Student: The target is FAD synthase from Candidatus Lokiarchaeota.

Target sequence: MRIIVSGCFDIIHPGHIHLLKEAAEIGDVIVIIARDSTIERYKNERPIIPEQQRLEVIKSIKYVTDAFLGSEGNGDHGYLQFALTLKPDIIFLGPNQRTSVKYLKKGLEKYNSEHVQVRRLDKLYDKFELHSSSAIKEKIKNQSKKKNKRT

Starting minibinder: SEAEDQRRLKAVEAEAKRKKKEDEARIRRMLASGEINEAEFAEEMERAEIRRINRVLMFPFFVLGGS

The two are predicted to dock like this:
């Protein structure tokens, strides 16, 4: 079975690895990496790690069969049009992607692709303190504040 | 934050809806001018809806919270 996992994958942490591991238990994992321009458009800031480096890192993870940069999002050639060219059996979502299910199912219907299953990991993997990109960024910021104050 | 991500998603949805209205106005003008026929009009209206959905799905996706 061909499993699509999509995301930014900026600063890799155990939550990312757990998501990919769970997907790999189902089938072959193909990752779609969000482009820098796409993230900047919606979040008004670029990822810390550039898209080509994020792609290279993801490709080296043992649970990943293959990985590609996503669409630049020019309307007719959006995420789902590209994802469907990879002939997935399942689109596998992370725990924080709940609202995406509605639009993904609408998109699958419009592309006559309702045979593609949408699954979502229900539980946040928080075994470790630094289990999100936000937590890591916050810790780095706090360490810099302490250092600057002493110097 | 989750609240900031929800505001951004709502903004993306609103922009997508606005752009669809612009597309529909253009497509109606194409029909009225004879540039397209009724069958082509129906196809263009469907493509406008597909573009709206794609714009919302481009938030990466739909990955809220950066996990």
């Amino acid at each position: 079975m061909r499993i699509i996992v999509s995301g930014c994958f900026d600063i890799i942490h155990p939550g990312h690895i757990h998501l990919l591991k769970e997907a790999a238990e189902i089938g072959d994992v193909i990752v779609i990496i969000a482009r820098d321009s796409t993230i900047e458009r919606y979040k008004n800031e670029r990822p810390i790690i550039p898209e080509q480096q994020r792609l290279e890192v993801i490709k080296s993870i043992k649970y990943v069969t293959d990985a590609f940069l996503g669409s630049e999002g020019n309307g007719d050639h959006g995420y789902l049009q590209f994802a469907l060219t990879l002939k997935p059996d399942i689109i596998f979502l992370g725990p924080n992607q709940r609202t995406s299910v509605k639009y993904l199912k609408k998109g699958l219907e419009k592309y006559n692709s309702e045979h593609v299953q949408v699954r979502r990991l229900d539980k946040l993997y928080d075994k470790f303190e630094l289990h999100s990109s936000s937590a890591i960024k916050e810790k780095i910021k706090n360490q810099s504040k302490k250092k600057n104050k002493r110097t | 934050s989750e609240a900031e991500d929800q505001r951004r998603l709502k903004a993306v949805e609103a922009e997508a809806k606005r752009k669809k209205k612009e597309d529909e106005a253009r497509i109606r003008r194409m029909l009225a001018s004879g540039e397209i026929n009724e069958a082509e009009f129906a196809e263009e209206m469907e493509r406008a809806e597909i573009r709206r959905i794609n714009r919302v799905l481009m938030f990466p996706f739909f990955v809220l919270g950066g996990s």

All structures and binding effects here come from computation rather than measurement.

What does aspartate 5 to glutamate do in the binder's first helix?

Tutor: Predicted affinity is essentially unchanged. Aspartate grazes target Lys43, and the longer glutamate only brushes Lys43 and Tyr42. The starting design remains the baseline.

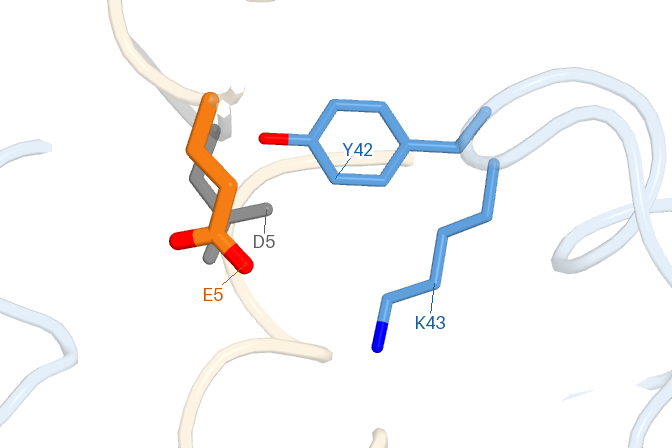
Aspartate 5 to glutamate near Tyr42 and Lys43, with the old side chain gray, the new orange and target residues blue. Throughout, dashed lines are the polar contacts of just the one model drawn; the text goes by what most predictions agree on, which may be fewer bonds.

Student: And glutamate 49 to aspartate with asparagine 54 to glutamate, in the second helix?

Tutor: This candidate is a far better predicted binder and becomes the baseline. Asp49 forms a salt bridge with target Lys110, which glutamate hardly reached. Asn54 hydrogen-bonded to the target's Gly75 backbone; Glu54 instead bonds to Tyr111 and the backbone of Tyr79, Leu80 and Gln81. Backbone NH groups suit a carboxylate, though either mutation could drive the gain.

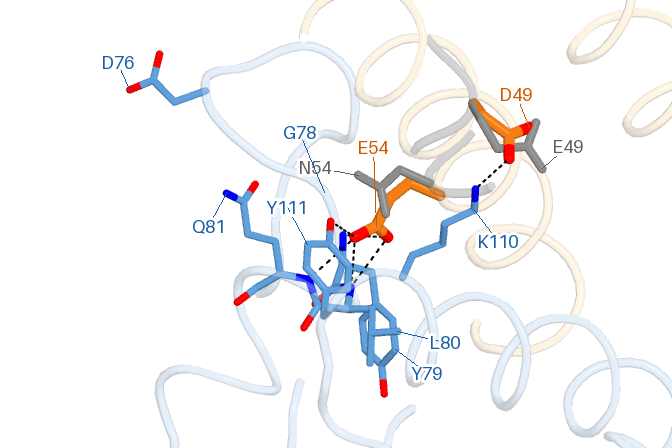
Asparagine 54 to glutamate and glutamate 49 to aspartate, with target Tyr79, Leu80, Gln81, Lys110 and Tyr111.

Student: Along that helix, what about isoleucine 50 to leucine, leucine 57 to arginine and phenylalanine 61 to methionine?

Tutor: Predicted affinity is far lower, with no reliable placement of the binder. Leu57 nestled against target Leu80, Tyr103 and Leu104, a greasy spot that probably resists charge, but the mutations aren't separated.

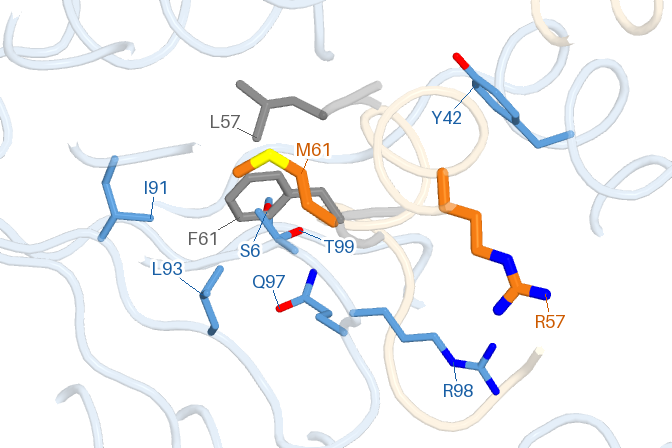
Phenylalanine 61 to methionine and leucine 57 to arginine, with target Ser6, Ile91 and Leu93.

Student: Glutamate 54 to tryptophan, arginine 55 to tryptophan and methionine 58 to serine?

Tutor: These are expected to reduce affinity sharply, and the binding geometry becomes uncertain. Tryptophan cannot reproduce Glu54's carboxylate bonds, and serine is probably too short to cover target Thr38, Tyr42 and Tyr79 as methionine did.

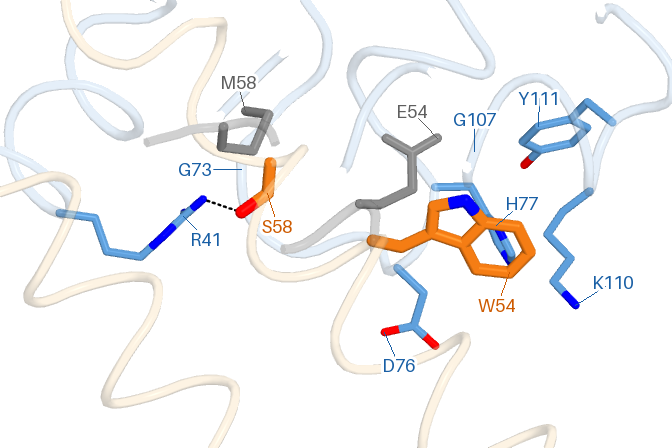
Glutamate 54 to tryptophan and methionine 58 to serine, with target Arg41, Asp76 and Tyr111.

Student: Leucine 9 to isoleucine in the first helix, plus aspartate 49 to threonine and leucine 64 to histidine in the second?

Tutor: The predicted effect is about neutral, so the baseline stays. Ile9 loosens against target Thr99 and Thr49 loses the Lys110 salt bridge, while His64 hydrogen-bonds to the backbone of target Asn96, which leucine only skimmed. Losses and gains may cancel.

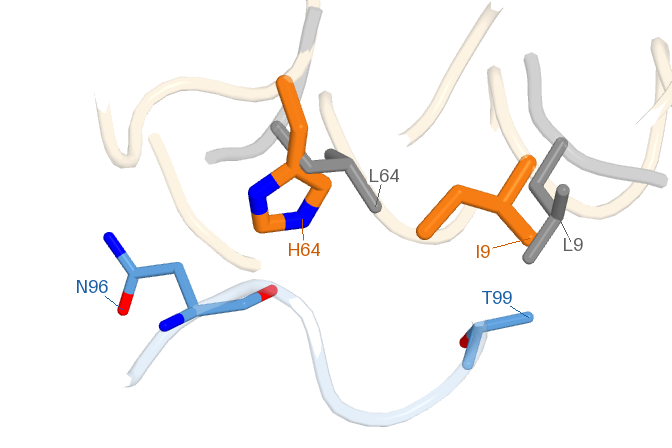
Leucine 64 to histidine and leucine 9 to isoleucine beside target Asn96 and Thr99.

Student: How about aspartate 49 to alanine with leucine 64 to lysine?

Tutor: That makes a much poorer predicted binder, with no dependable pose. Alanine cannot pair with target Lys110, but the previous candidate tolerated losing that bridge. Lys64 may contribute, though the contacts leave the cause open.

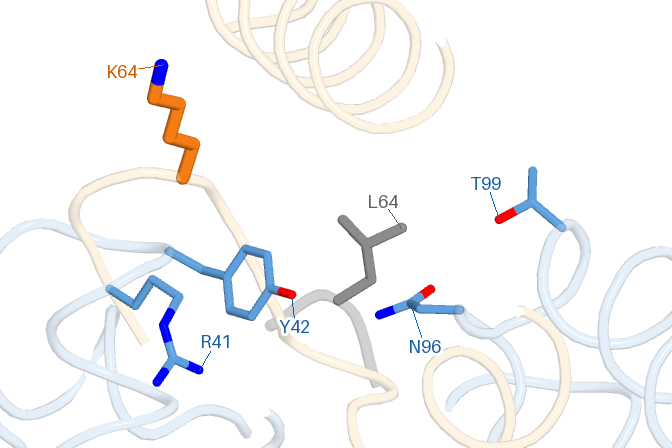
Leucine 64 to lysine, overlaid on the earlier pose, near target Asn96 and Thr99.

Student: Leucine 57 to tryptophan and phenylalanine 61 to threonine?

Tutor: The predicted effect is strongly negative. Trp57 keeps leucine's partners and adds target Tyr79. Thr61 retains a backbone bond to target Gln97 but loses phenylalanine's packing against Ser6, Tyr79, Ile91, Leu93 and Leu104, probably leaving that largely hydrophobic pocket underfilled.

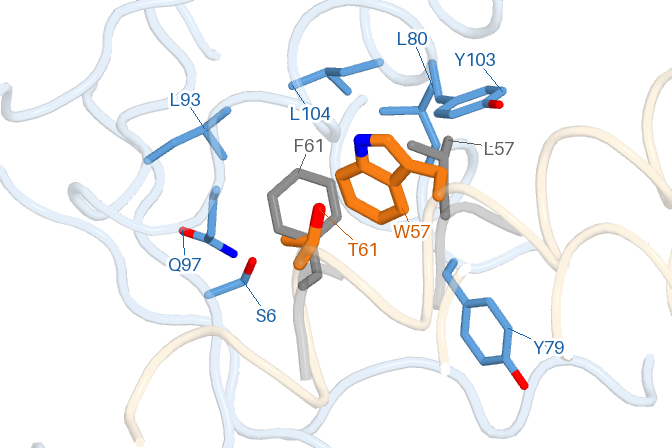
Phenylalanine 61 to threonine and leucine 57 to tryptophan among target Tyr79, Leu80, Leu93 and Leu104.

Student: Arginine 26 to glutamate, methionine 58 to glutamate and proline 60 to leucine?

Tutor: Predicted affinity is much higher, and all three enter the baseline. Position 26, in the first helix, has no lasting target contact either way. Glu58 gives up methionine's contact with target Tyr79 but gains a salt bridge to Arg41 and hydrogen bonds to Tyr42 and the Asn74 backbone. Leu60 extends proline's packing on target Ser100 to Tyr103, and may also steady the helix. Their individual shares are unknown.

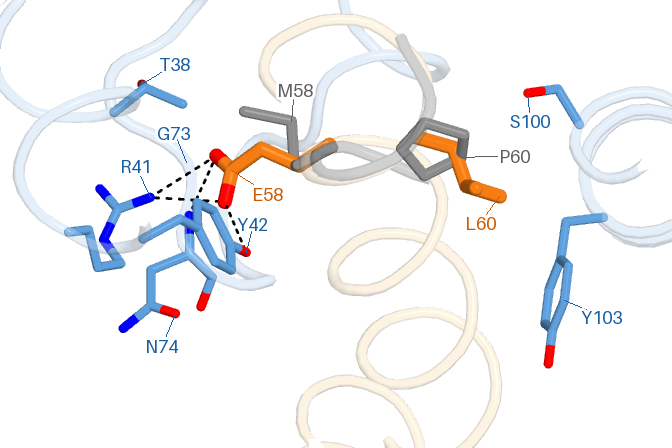
Methionine 58 to glutamate and proline 60 to leucine, with target Arg41, Tyr42, Ser100 and Tyr103.

Student: In the second helix, glutamate 46 to tryptophan, valine 56 to glutamate and valine 63 to threonine?

Tutor: Together they are expected to reduce affinity greatly. Trp46 still touches target Lys110 but loses the salt bridge. Glu56 stays against target Tyr103, and Thr63 against Tyr42 and Lys43, where polar groups may fit less comfortably than valine.

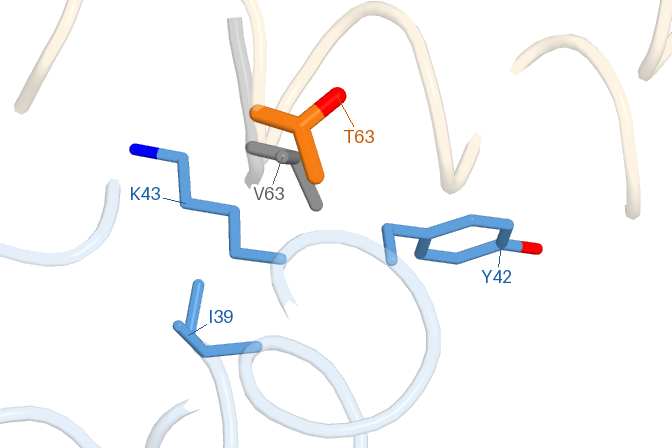
Valine 63 to threonine beside target Ile39, Tyr42 and Lys43.

Student: Glutamate 58 to methionine with phenylalanine 59 to methionine?

Tutor: This is a poorer predicted binder. Met58 packs against the target but forfeits the Arg41 salt bridge and the hydrogen bonds, suggesting that an acid suits this site. Met59 still touches target Tyr42, though without an aromatic ring, and may share the blame.

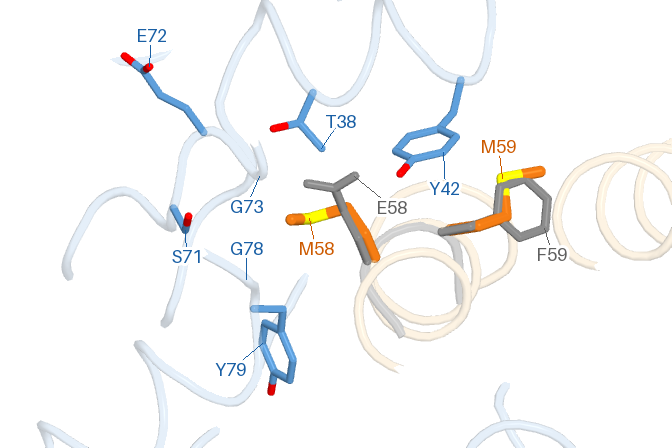
Glutamate 58 to methionine and phenylalanine 59 to methionine near target Thr38, Tyr42 and Tyr79.

Student: Phenylalanine 59 to glycine and leucine 60 to phenylalanine?

Tutor: Predicted affinity is lower. Phe60 adds target Thr99 to leucine's partners, but Gly59 nearly loses touch with target Tyr42. Glycine also tends to destabilize helices, which could add to the cost.

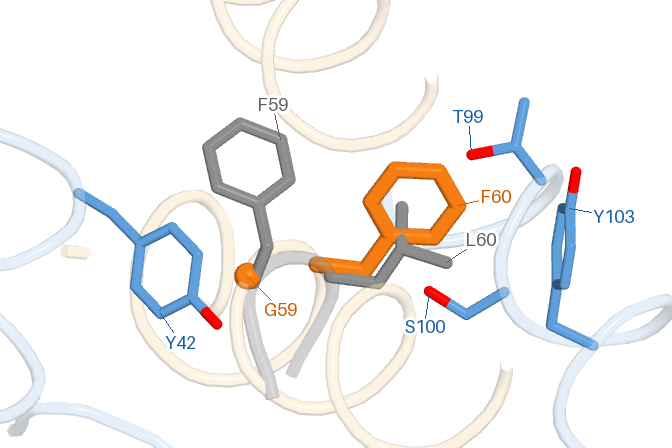
Leucine 60 to phenylalanine and phenylalanine 59 to glycine, with target Tyr42, Thr99 and Tyr103.

Student: Leucine 9 to isoleucine with glutamate 54 to aspartate?

Tutor: The predicted effect is very negative. Ile9 still meets target Thr99 and Asp54 keeps glutamate's hydrogen-bond partners, so the contacts explain little. Ile9 appeared earlier in a neutral candidate, which casts suspicion on aspartate's shorter reach.

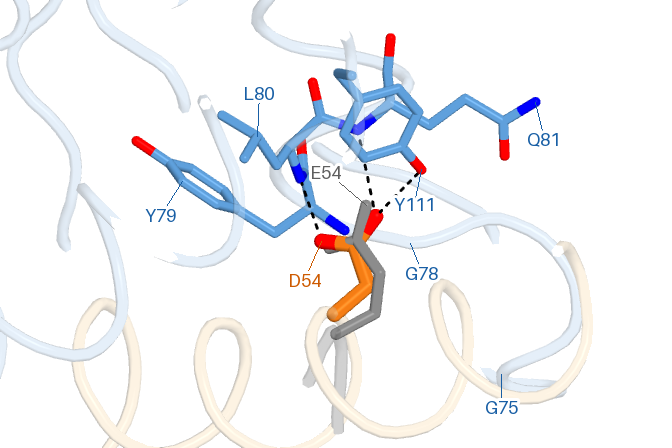
Glutamate 54 to aspartate beside target Tyr79, Leu80, Gln81 and Tyr111.

Student: What does leucine 57 to tryptophan do alone?

Tutor: It is expected to reduce affinity substantially. Tryptophan gains target Gly107 and a bond to the Tyr103 backbone but loses Leu104, while binder Glu46 and Ile50 stop packing against target Lys110. The ring is probably too bulky, and may also have hurt when paired with Thr61.

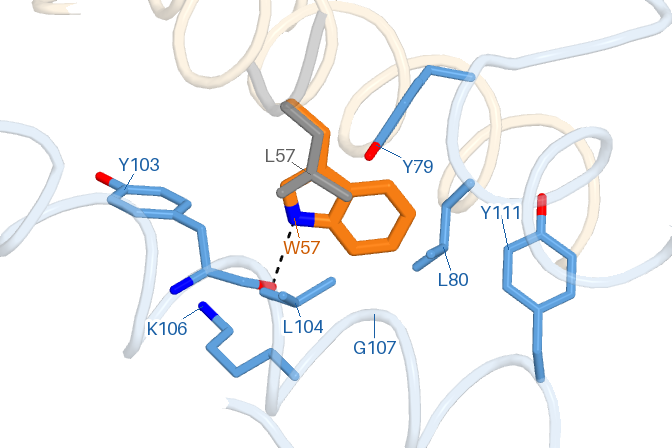
Leucine 57 to tryptophan among target Leu80, Tyr103, Leu104 and Gly107.

Student: Glutamate 54 to lysine, phenylalanine 59 to tyrosine and phenylalanine 61 to tryptophan?

Tutor: They give a far poorer predicted binder. Lys54 shifts toward target Asp76, keeping the Tyr111 bond but abandoning the backbone from Tyr79 to Gln81, whose NH groups cannot pair with an ammonium. Tyr59 stays on target Tyr42. Trp61 hydrogen-bonds to target Ser6 but loses Tyr79 and Leu93, so it may fit awkwardly too.

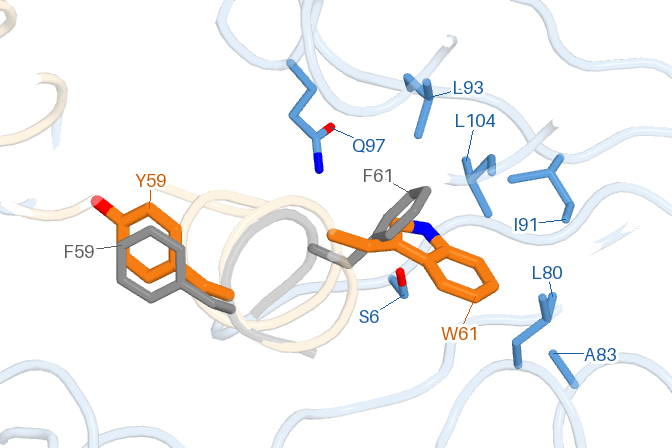
Phenylalanine 61 to tryptophan and phenylalanine 59 to tyrosine, with target Ser6, Leu80, Ile91 and Leu104.

Student: Leucine 57 to aspartate and phenylalanine 59 to isoleucine?

Tutor: Predicted affinity is much lower, and no trustworthy pose emerges. As with arginine, a charge at 57 probably clashes with leucine's hydrophobic surroundings, although Ile59 also removes the ring beside target Tyr42.

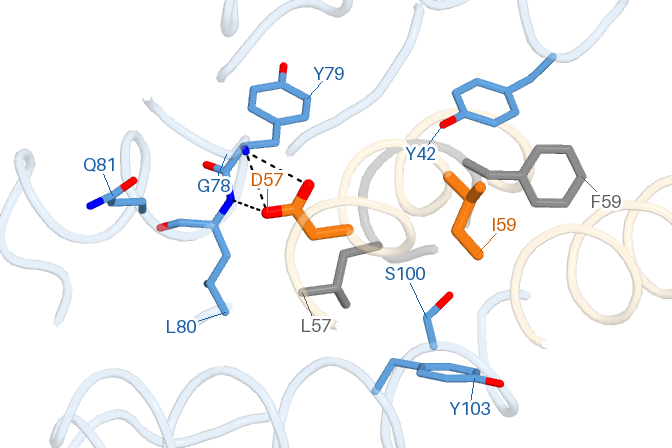
Leucine 57 to aspartate and phenylalanine 59 to isoleucine, with target Tyr42, Leu80 and Tyr103.

Student: Arginine 55 to methionine?

Tutor: Predicted affinity hardly moves, and the baseline keeps arginine. Methionine drops the contacts with target Asn74 and Gly75, which therefore seem dispensable. The hydrogen bond to target Tyr42 survives because it uses the binder's backbone.

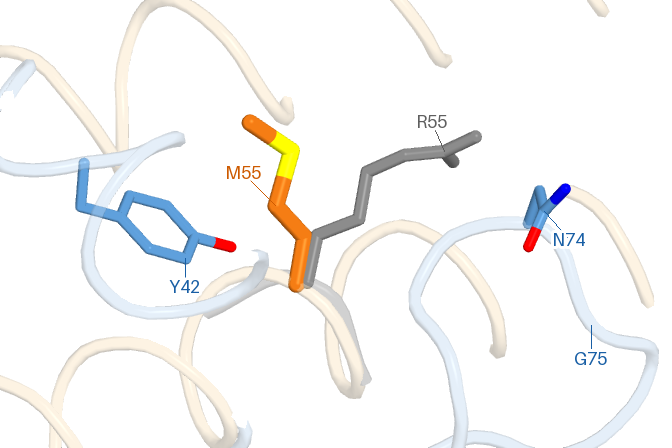
Arginine 55 to methionine near target Tyr42, Asn74 and Gly75.

Student: Isoleucine 50 to leucine, glutamate 54 to lysine and phenylalanine 62 to leucine?

Tutor: The predicted effect is heavily negative. Leu50 preserves packing against target Lys110 and Tyr111, but Lys54 trades glutamate's network for a bond to the target's Gly75 backbone. The smaller Leu62 gains a backbone bond to target Cys8 while losing Gly7, Ile32 and Ile33. Either loss could matter.

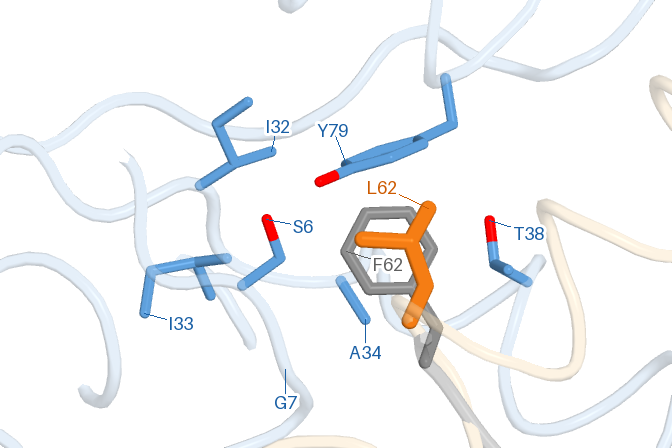
Phenylalanine 62 to leucine among target Gly7, Ile32, Ile33, Ala34 and Tyr79.

Student: Glutamate 54 to aspartate with phenylalanine 61 to tyrosine?

Tutor: This candidate is a much poorer predicted binder. Asp54 loses the bonds to target Gln81 and Tyr111, again suggesting insufficient reach. Tyr61 loses target Ile91, Ser100 and Leu104, perhaps because its hydroxyl sits badly in the pocket.

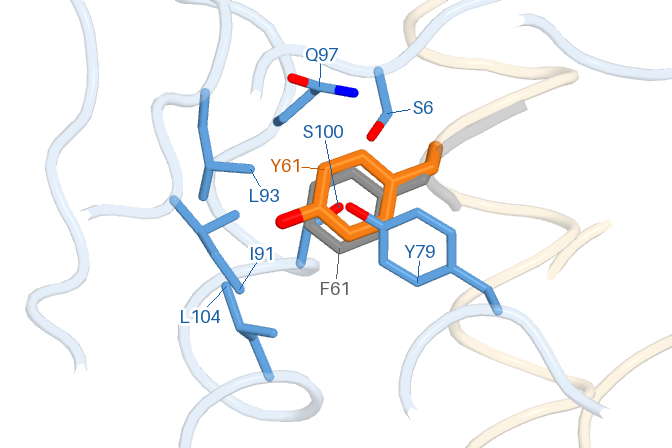
Phenylalanine 61 to tyrosine, with target Ser6, Tyr79, Ile91, Leu93 and Leu104.

Student: And phenylalanine 61 to methionine alone?

Tutor: It is expected to enhance affinity and becomes the baseline. Methionine keeps target Ser6, Tyr79, Leu93 and Leu104 while losing Ile91 and Ser100, so added contacts don't explain the gain. A flexible nonpolar chain may fit more easily than a rigid ring. The earlier loss involving Met61 therefore probably came from its companion mutations.

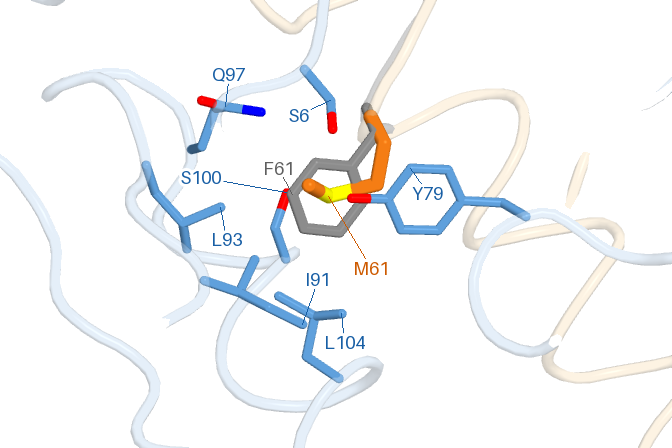
Phenylalanine 61 to methionine among target Ser6, Tyr79, Leu93 and Leu104.

Student: Which design is best overall?

Tutor: This last one, a far better predicted binder than the start, with a confidently modelled interface. It carries Glu26, Asp49, Glu54, Glu58, Leu60 and Met61.

Final sequence: SEAEDQRRLKAVEAEAKRKKKEDEAEIRRMLASGEINEAEFAEEMERADIRRIERVLEFLMFVLGGS

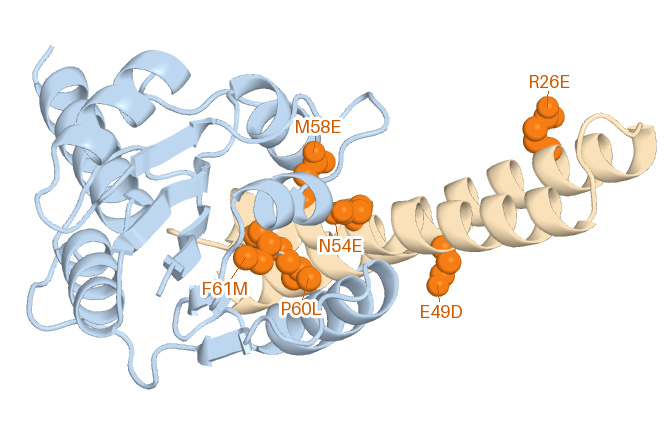
The final complex, with the target pale blue, the binder pale orange and mutated side chains as orange spheres.

Student: What does this target want from a binder?

Tutor: The predictions favor an interface carried by the second helix, with acids flanking well-fitted hydrophobic residues. Glutamate at 54 reaches the target's Tyr79 to Gln81 backbone and Tyr111, while glutamate at 58 pairs with target Arg41. Leucine at 57 and methionine at 61 suit the hydrophobic surface around target Leu80, Leu93 and Leu104.

With less certainty, they favor phenylalanine at 59 against target Tyr42, leucine at 60 against Tyr103, phenylalanine at 62 near Ile32, and acids at 46 and 49 facing Lys110. Positions 5 and 55 tolerate the substitutions tried.

The clearest thing to avoid is tryptophan at 57. Judging from combined mutations, the predictions also disfavor charge at 57, shorter, positive or bulky residues at 54, glycine at 59, and threonine, tyrosine or tryptophan at 61.